A tryptophan on a helix is the landmark of this site. Around it lie a greasy helical face, a patch of arginine and lysine, and a strand edge carrying aromatic and charged side chains. The target is a GNAT family N-acetyltransferase from a Nitrososphaerota archaeon; enzymes of this family move an acetyl group from acetyl-CoA onto other molecules. The binder is a 78-residue minibinder.

Structures and binding effects here are all computed, not measured, and would need experiments to confirm them.

Target sequence: MPELRLLVASDAEKLARLLRTCWLDTYKGILPDSVIQTAITVWQSKESLLRGLRNPRAFYSGCFEDGKLVGMVSAGKIDEGTLKIFQLYVLPSHQRRGIGSRLMDAAIEHFKGAGKVVLDVEDGNQKGISFYSKYGFTYEGRTVVKIGGEEIPCLLGELHL

Starting design: SKKYYSNLFYLKLFGDALLRAFEEALEKGVKDEDEIIREMFKVWDDVVDNSDGKSPEELKDEFSRRLEELVKKLVKRQ

A model of the two together, with the target as the first chain:
Amino acid sequence: MPELRLLVASDAEKLARLLRTCWLDTYKGILPDSVIQTAITVWQSKESLLRGLRNPRAFYSGCFEDGKLVGMVSAGKIDEGTLKIFQLYVLPSHQRRGIGSRLMDAAIEHFKGAGKVVLDVEDGNQKGISFYSKYGFTYEGRTVVKIGGEEIPCLLGELHL
Amino acid sequence: SKKYYSNLFYLKLFGDALLRAFEEALEKGVKDEDEIIREMFKVWDDVVDNSDGKSPEELKDEFSRRLEELVKKLVKRQ
């Protein structure tokens, strides 16, 4: 049975492997391969991940199956009443098993007292858009995210608790 | 009042500058990727540690300027 727990600094290598796999899957055909590899090298580096994992104000949780990290969520409050979901990833092989919902539930429970949850989702990410809509998010606007000089249009998602 | 900022907020704010500086350093002949990454995150720590009273746009501009200076320094070490 998949098990949820907080991620700690010693999970950094498992987290890097999960994020690399999910990033390659997510951006294949959307970003140039060199941009994807550069972003993985820098943003999913040990230096970057440890700063997130060691931040006491950030929530990192992972779903483990037989010792393997198969999904993760990262989240934090951006003001008194608003929780932001920064990352939500589940391995492609483990999707559609309720893992994403369990991770989202864990983030919301951790930050009891928030009245609103917000996130960005890439405009072309149909799986993510569908998942968040089914979970209860509505899309309230648009923004653009830059990755290596490439502009990725995103939807701004909002969930009222 | 001031807004709370997580390290993930800063990654979104600074992330593109990190990628550009990393690529520029490599293009200009800096060979030690781990050194580039370590040095960029030292700049990150300094900008974050001295962020009180600055807007996100000010922080982004400051970080970008500091990374340009860092790349010049790393190139000179070659």

The tryptophan is the target's Trp43. In the starting model, the binder's first helix lays Leu11 and Leu19 against it, while Gly15 offers it a backbone hydrogen bond. The second helix sits beside the target's Thr41, Glu47 and Arg51. Each step below makes two swaps in the working design, the best version so far.

## Step 1: positions 8 and 33

What happens with leucine 8 to proline, near the start of helix 1, and glutamate 33 to asparagine, on helix 2? Leu8 packs against the target's Tyr60 and Phe86; Glu33 only grazes its Thr41.

The modelled interaction gets much stronger, and both swaps are carried forward. Pro8 keeps both aromatic neighbors and adds the target's Ala58, while Asn33 has no steady contact. Proline is still nonpolar, which probably suits this greasy spot, but the contacts don't account for so large a gain.

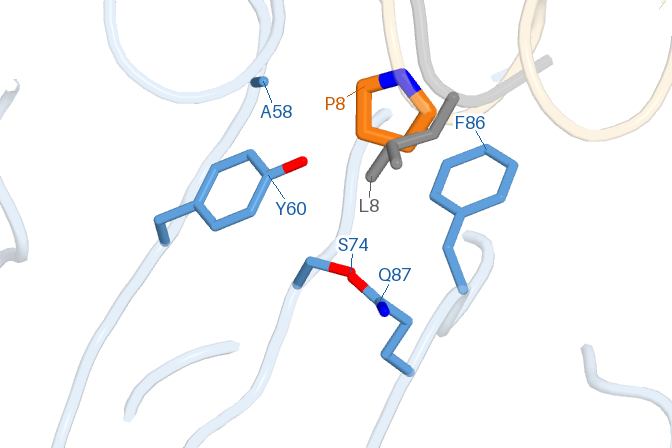
Leucine 8 to proline, with the old side chain in gray, the new one in orange and the target's Ala58, Tyr60 and Phe86 in blue. These views use one predicted model apiece and draw its polar contacts as dashes; the text goes by what most predictions agree on, which may be fewer bonds.

## Step 2: positions 19 and 20

Can the center of helix 1 take leucine 19 to phenylalanine and arginine 20 to glutamine? Leu19 nestles among the target's Thr38, Ala39, Val42, Trp43, Ile147 and Gly148. Arg20 has a faint contact with Gly149.

The modelled interaction gets weaker, so the working design stays put. Phe19 reaches the target's Val35 but gives up Ala39, Val42 and Ile147, and Gln20 touches nothing steadily. The bulkier ring may fit this pocket less well than leucine.

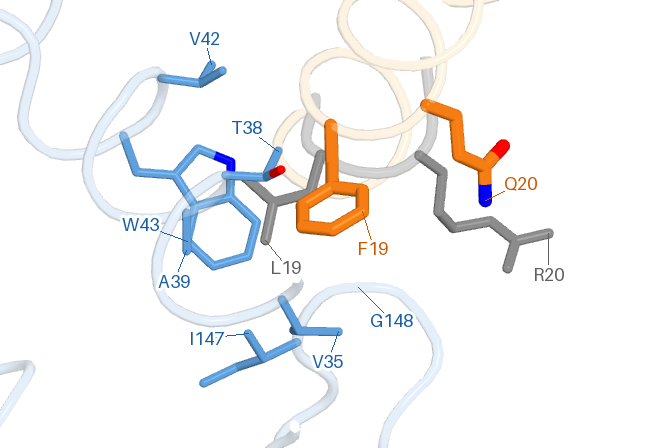
Leucine 19 to phenylalanine and arginine 20 to glutamine, beside the target's Thr38, Val42, Trp43 and Gly148.

## Step 3: positions 12 and 16

What do lysine 12 to glutamine and aspartate 16 to glutamate do, one turn apart on helix 1? Lys12 lies on the target's Phe86. Asp16 sits against Lys146, its side chain hydrogen bonding to the backbone of Gly148 and Gly149.

With both in place, the modelled interaction gets stronger, and they join the working design. Gln12 hydrogen bonds to the target's Lys84 and still covers Phe86; Glu16 keeps its predecessor's contacts and adds Ile147. Removing a positive charge near Lys84 probably helps, though the pair can't be split.

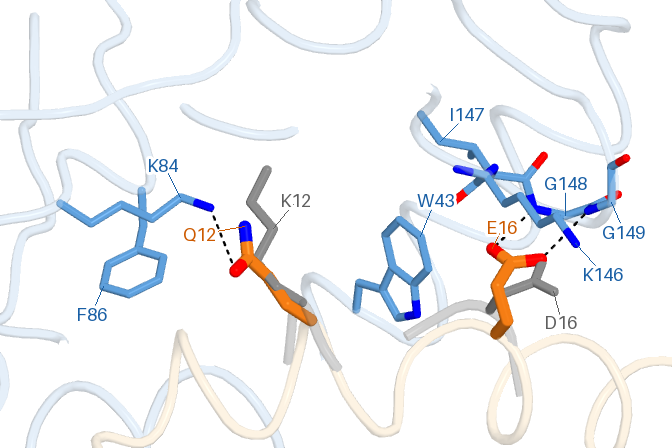
Lysine 12 to glutamine and aspartate 16 to glutamate, near the target's Lys84, Phe86, Lys146 and Gly148.

## Step 4: positions 4 and 9

Would other aromatics serve in tyrosine 4 to tryptophan, in the leading loop, and phenylalanine 9 to tyrosine, on helix 1? Tyr4 packs along the target's Lys77, Ile78, Asp79 and Glu80 and hydrogen bonds to Glu80. Phe9 lightly meets Phe86.

Here the modelled interaction gets much weaker, and neither swap is kept. Trp4 holds on to only Lys77 and Glu80, without the hydrogen bond, while Tyr9 packs on Phe86. The lost bond to Glu80 is a likely part of the cost.

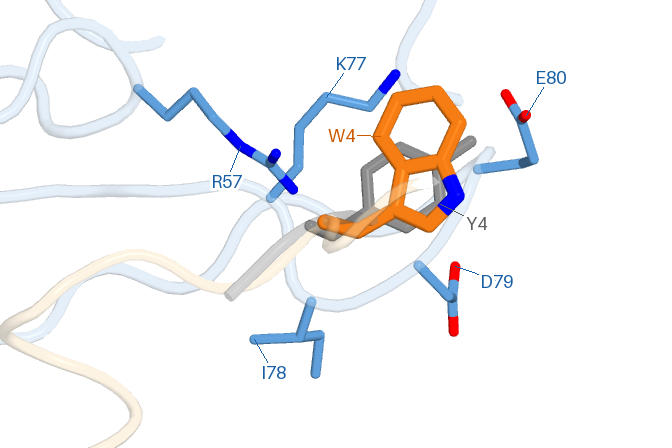
Tyrosine 4 to tryptophan, beside the target's Lys77, Ile78, Asp79 and Glu80.

## Step 5: positions 9 and 12

How much do these side chains matter if phenylalanine 9 goes to lysine and glutamine 12 to glycine? Phe9 grazes the target's Phe86; Gln12 packs on that same ring and hydrogen bonds to Lys84.

A great deal, taken together: the modelled interaction gets much weaker, and the binder no longer settles in a trustworthy position, leaving no new contacts to read. Glycine has no side chain to reach Lys84 or cover Phe86, which may explain some of the loss. The working design is unchanged.

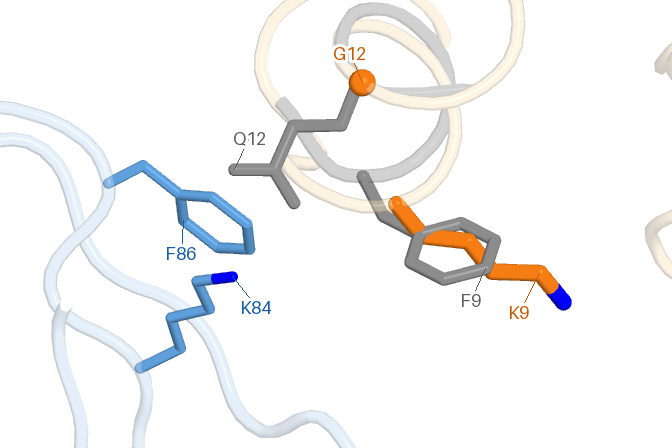
Phenylalanine 9 to lysine and glutamine 12 to glycine, laid onto the earlier design's pose near the target's Lys84 and Phe86.

## Step 6: positions 18 and 37

Can the two helices accept leucine 18 to isoleucine and isoleucine 37 to glutamate? Leu18, on helix 1, packs on the target's Val42. Ile37, on helix 2, rests on Thr41, Ser45 and Glu47.

The modelled interaction gets much weaker, with no reliable placement, and both swaps are dropped. A glutamate at 37 would bring negative charge toward the target's Glu47, a plausible source of trouble, though the isoleucine can't be cleared.

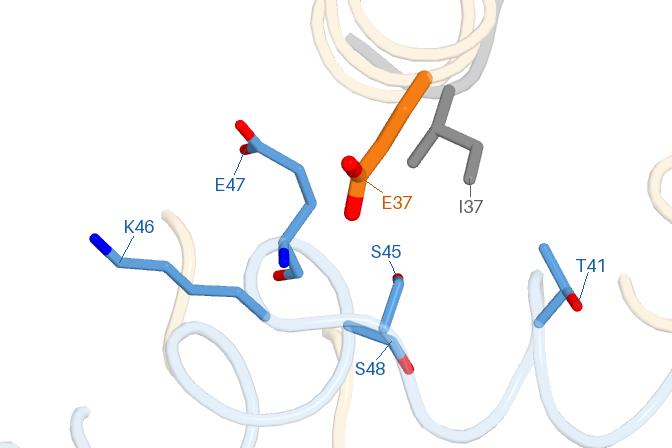
Isoleucine 37 to glutamate, laid onto the earlier design's pose by the target's Thr41, Ser45 and Glu47.

## Step 7: positions 9 and 40

What if phenylalanine 9 goes to serine while methionine 40, on helix 2, goes to tryptophan? Both old residues have only light contacts, Phe9 with the target's Phe86 and Met40 with its Val42.

Light contacts or not, the modelled interaction gets much weaker, and the model offers no dependable pose. The working design stands. Serine is small and polar, so it probably makes a poor partner for Phe86; the larger ring at 40 may also contribute.

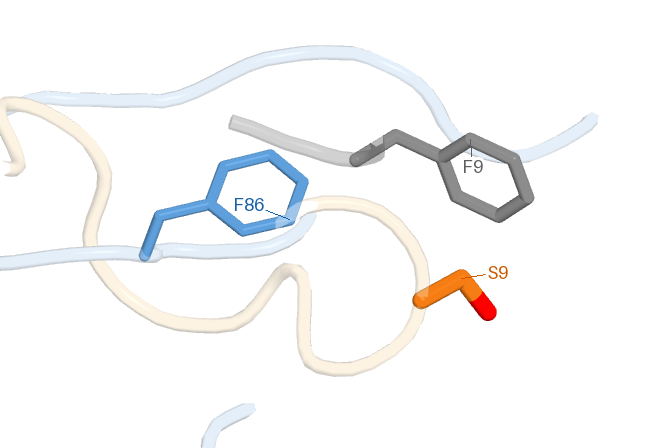
Phenylalanine 9 to serine, laid onto the earlier design's pose beside the target's Phe86.

## Step 8: positions 11 and 38

Does the landmark tryptophan welcome a ring through leucine 11 to tyrosine, with arginine 38 to tyrosine on helix 2? Leu11 packs on the target's Trp43, and Arg38 brushes Glu47.

The modelled interaction gets much weaker, again without a believable placement, so nothing carries forward. Tyrosine is bulkier and more polar than leucine, which may not suit the space by Trp43. Losing a positive charge near Glu47 could matter too.

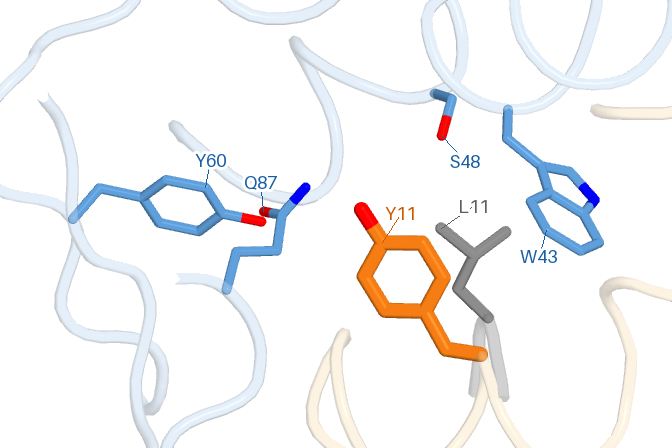
Leucine 11 to tyrosine, laid onto the earlier design's pose near the target's Trp43 and Tyr60.

## Step 9: positions 4 and 22

Is the ring of residue 4 enough without its hydroxyl, in tyrosine 4 to phenylalanine, alongside phenylalanine 22 to methionine? Tyr4 packs on the target's Lys77 through Glu80 and hydrogen bonds to Glu80. Phe22, late in helix 1, covers Thr41 and Val42.

The modelled interaction gets much weaker, and the working design remains. Phe4 leaves the strand and only grazes the target's Arg57; Met22 packs on Thr38 and Val42. Phenylalanine can't make the hydrogen bond to Glu80, a likely contributor.

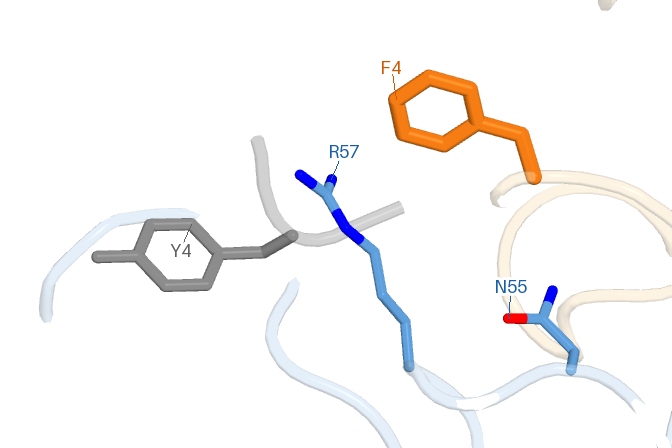
Tyrosine 4 to phenylalanine, with the old binder laid onto the new pose near the target's Asn55 and Arg57.

## Step 10: positions 9 and 16

Can helix 1 trade phenylalanine 9 for methionine and glutamate 16 for tyrosine? Phe9 grazes the target's Phe86. Glu16 packs on Lys146 and Ile147, and its side chain hydrogen bonds to the backbone of Gly148 and Gly149.

The modelled interaction gets much weaker, and both swaps are set aside. Met9 finds no steady partner, and Tyr16 just skims Gly149. Tyrosine lacks the negative charge that suits the target's Lys146, probably one reason.

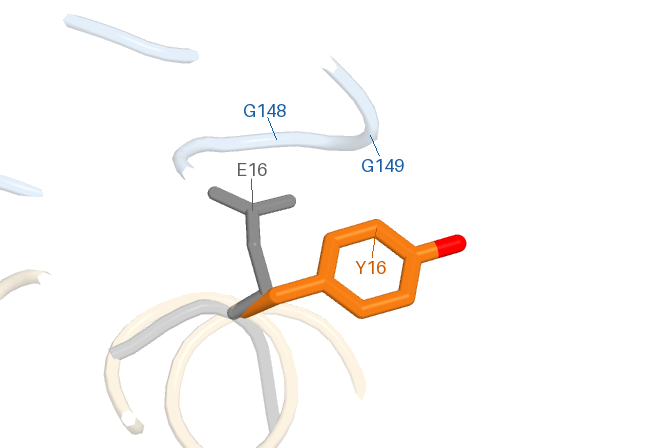
Glutamate 16 to tyrosine, with the old binder laid onto the new pose by the target's Gly148 and Gly149.

## Step 11: positions 15 and 19

Is there room for glycine 15 to glutamine and leucine 19 to tryptophan? Gly15 gives the target's Trp43 a backbone hydrogen bond, and Leu19 packs on Thr38, Ala39, Val42 and Trp43.

The modelled interaction gets much weaker, so the working design keeps both originals. Gln15 retains the backbone bond and also packs on Trp43; Trp19 gains Gly148 but loses Val42. Elsewhere, the binder's Lys3 drops its backbone bond to the target's Arg57. Added bulk at this close-packed seam is the likely problem.

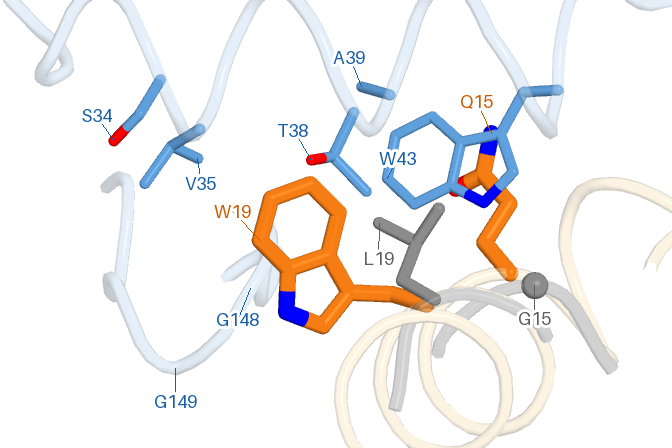
Glycine 15 to glutamine and leucine 19 to tryptophan, around the target's Thr38, Ala39, Trp43 and Gly148.

## Step 12: positions 6 and 16

What follows from serine 6 to arginine, in the loop, and glutamate 16 to aspartate? Ser6 packs on the target's Arg57 and Ala58; Glu16 holds its place at Lys146, Ile147 and the two glycines.

The modelled interaction gets much weaker, the pose is lost, and neither swap survives. An arginine at 6 would put positive charge beside the target's Arg57, a reasonable suspect, but the shorter acid at 16 changes at the same time.

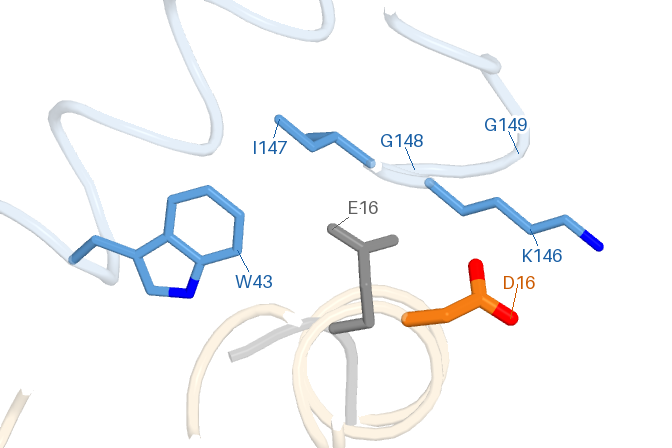
Glutamate 16 to aspartate, near the target's Lys146, Ile147, Gly148 and Gly149.

## Step 13: positions 23 and 45

Can glutamate 23 go to leucine, and aspartate 45 to glutamate? Glu23, on helix 1, packs on and hydrogen bonds to the target's Thr38. Asp45, on helix 2, forms a salt bridge with Arg51.

The modelled interaction gets much weaker, with no firm placement, and the working design holds. Position 45 keeps its negative charge, so charge alone doesn't explain a loss there. Glutamate's extra length might, but the contacts leave the matter open.

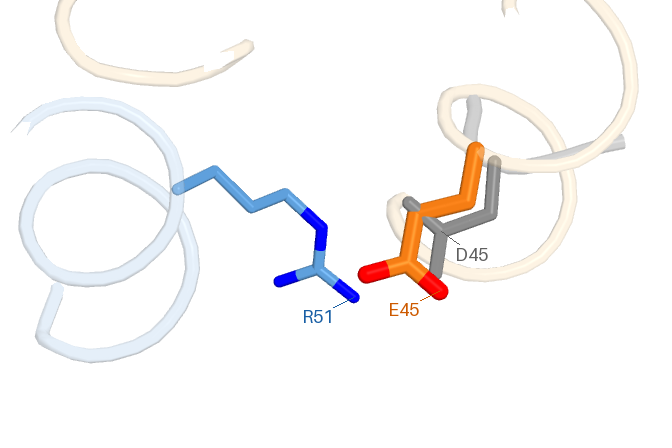
Aspartate 45 to glutamate, laid onto the earlier design's pose by the target's Arg51.

## Step 14: positions 6 and 37

What if serine 6 goes to glutamate and isoleucine 37 to leucine? Ser6 lies on the target's Arg57 and Ala58, Ile37 on Thr41, Ser45 and Glu47.

The modelled interaction barely moves, and the swaps aren't adopted. Glu6 forms a salt bridge with the target's Arg57, as opposite charges should, but Lys3 loses its backbone bond to that arginine. Leu37 shifts to Val42. Gains and losses may simply cancel.

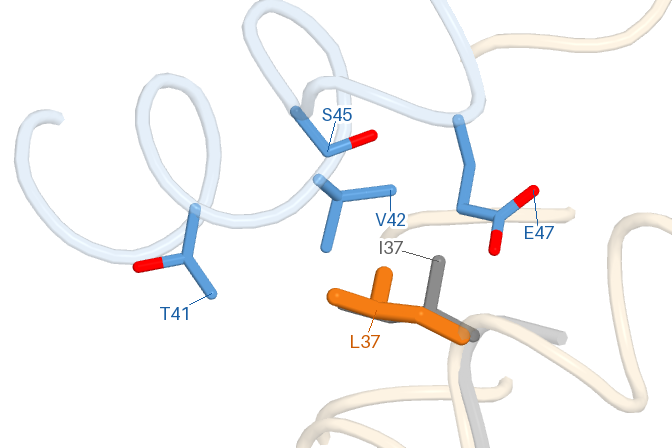
Isoleucine 37 to leucine, beside the target's Thr41, Val42, Ser45 and Glu47.

## Step 15: positions 16 and 23

How do glutamate 16 to aspartate and glutamate 23 to methionine fare together? Glu16 serves Lys146, Ile147 and the glycine backbone; Glu23 hydrogen bonds to the target's Thr38.

The modelled interaction stays about level, and the working design is kept. Asp16 loses Ile147 but keeps Lys146 and both backbone hydrogen bonds, while Met23 packs on Thr38 and Gly148. Either acid can apparently meet the positive charge here, which shifts some suspicion for step 12 onto Arg6.

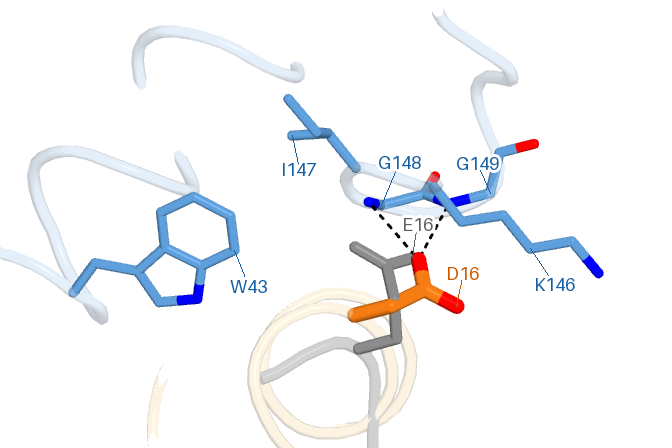
Glutamate 16 to aspartate, with the target's Lys146, Ile147, Gly148 and Gly149.

## Step 16: positions 37 and 41

Will helix 2 tolerate isoleucine 37 to methionine and phenylalanine 41 to leucine? Ile37 touches the target's Thr41, Ser45 and Glu47. Phe41 spreads over Glu47, Ser48 and Arg51.

The modelled interaction gets much weaker, no convincing pose emerges, and both swaps are rejected. Leucine lacks the broad aromatic face that Phe41 sets against Arg51, which may be part of it.

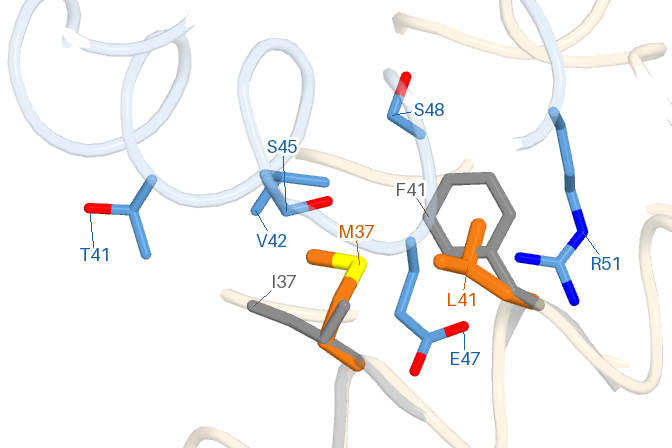
Isoleucine 37 to methionine and phenylalanine 41 to leucine, laid onto the earlier design's pose near the target's Thr41, Glu47 and Arg51.

## Step 17: positions 2 and 7

What do lysine 2 to asparagine, in the loop, and asparagine 7 to phenylalanine, at the start of helix 1, change? Lys2 has no steady contact. Asn7 packs on the target's Arg51 and Gly52, its side chain hydrogen bonding to the backbone of Ser48.

The modelled interaction gets stronger, and both swaps enter the working design. Phe7 covers Ser48, Arg51, Gly52 and Asn55, and its backbone bonds to Asn55. The backbones of Asn2 and Tyr5 now bond to the target's Arg57. The larger aromatic surface at 7 probably helps, but Asn2 may share the credit.

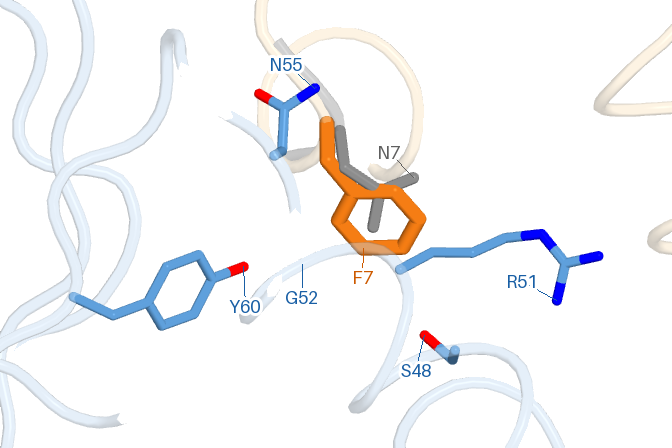
Asparagine 7 to phenylalanine, beside the target's Ser48, Arg51, Gly52 and Asn55.

## Step 18: positions 41 and 44

Do hydroxyls add anything in phenylalanine 41 to tyrosine and tryptophan 44 to tyrosine, both on helix 2? Phe41 covers the target's Glu47, Ser48 and Arg51; Trp44 has no steady contact.

The modelled interaction is essentially unchanged, so the working design stays as it is. Tyr41 keeps its predecessor's contacts and hydrogen bonds to the backbone of Val42, and Tyr44 packs on Arg51. Why these additions bring no gain isn't clear from the contacts.

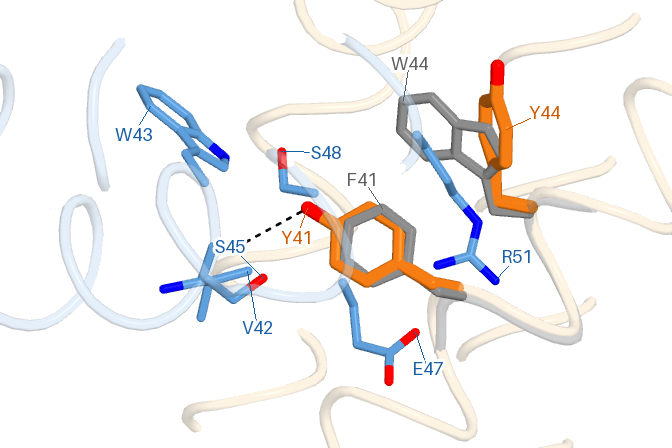
Phenylalanine 41 to tyrosine and tryptophan 44 to tyrosine, around the target's Val42, Glu47, Ser48 and Arg51.

## Step 19: positions 11 and 19

Can the residues around Trp43 be retuned with leucine 11 to phenylalanine and leucine 19 to isoleucine? Leu11 packs on the target's Trp43; Leu19 touches Thr38, Ala39, Val42, Trp43 and Ile147.

The modelled interaction gets weaker, and neither swap is kept. Phe11 still packs on Trp43, but Ile19 keeps only Ala39 and Trp43, adding Gly148. Isoleucine's different shape probably fills the pocket less fully.

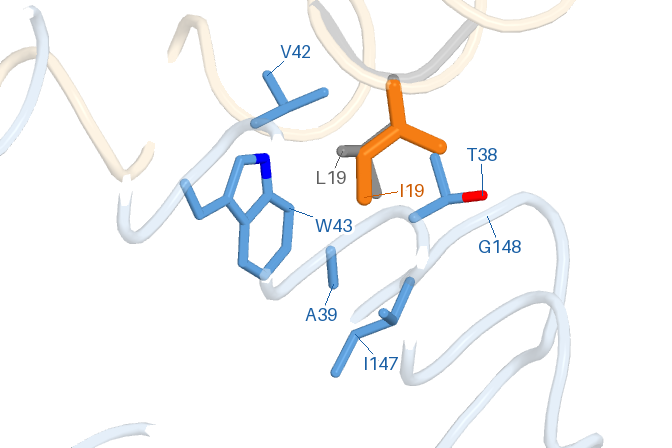
Leucine 19 to isoleucine, among the target's Thr38, Ala39, Val42, Trp43 and Ile147.

## The best design and what the site wants

The best design is the one from step 17. It carries asparagine 2, phenylalanine 7, proline 8, glutamine 12, glutamate 16 and asparagine 33, and its modelled interaction is much stronger than the start's.

Final design: SNKYYSFPFYLQLFGEALLRAFEEALEKGVKDNDEIIREMFKVWDDVVDNSDGKSPEELKDEFSRRLEELVKKLVKRQ

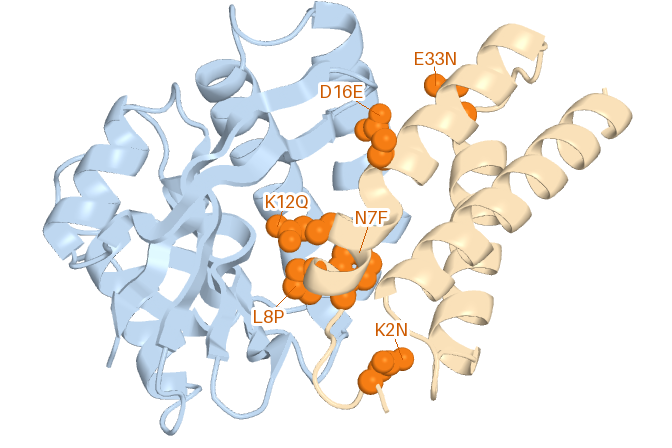
The whole final complex, with the target in pale blue, the binder in pale orange and the side chains that differ from the start as orange spheres.

The predictions favor a greasy, closely fitted core around the target's Trp43. Leucine at 19 outlasts phenylalanine, tryptophan and isoleucine, and leucine at 11 outlasts two aromatics, though every one of those trials carried a second swap. Glycine at 15 looks worth keeping.

At the strand edge, they favor tyrosine at 4, able to hydrogen bond to Glu80, and phenylalanine at 9; every replacement tried at either position came with a large loss. Neutral glutamine at 12 suits Lys84 and Phe86, and a nonpolar proline fits at 8. Near Arg51, a broad aromatic works at 7 and at 41, where tyrosine does about as well as phenylalanine, and aspartate at 45 supplies the matching charge.

Position 16 wants an acid for Lys146 and the neighboring glycine backbone, with glutamate and aspartate hard to separate. Position 37 favors isoleucine or leucine. What to avoid, with the doubt that paired swaps leave, is positive charge at 6 beside Arg57, negative charge at 37 beside Glu47, and extra bulk against Trp43.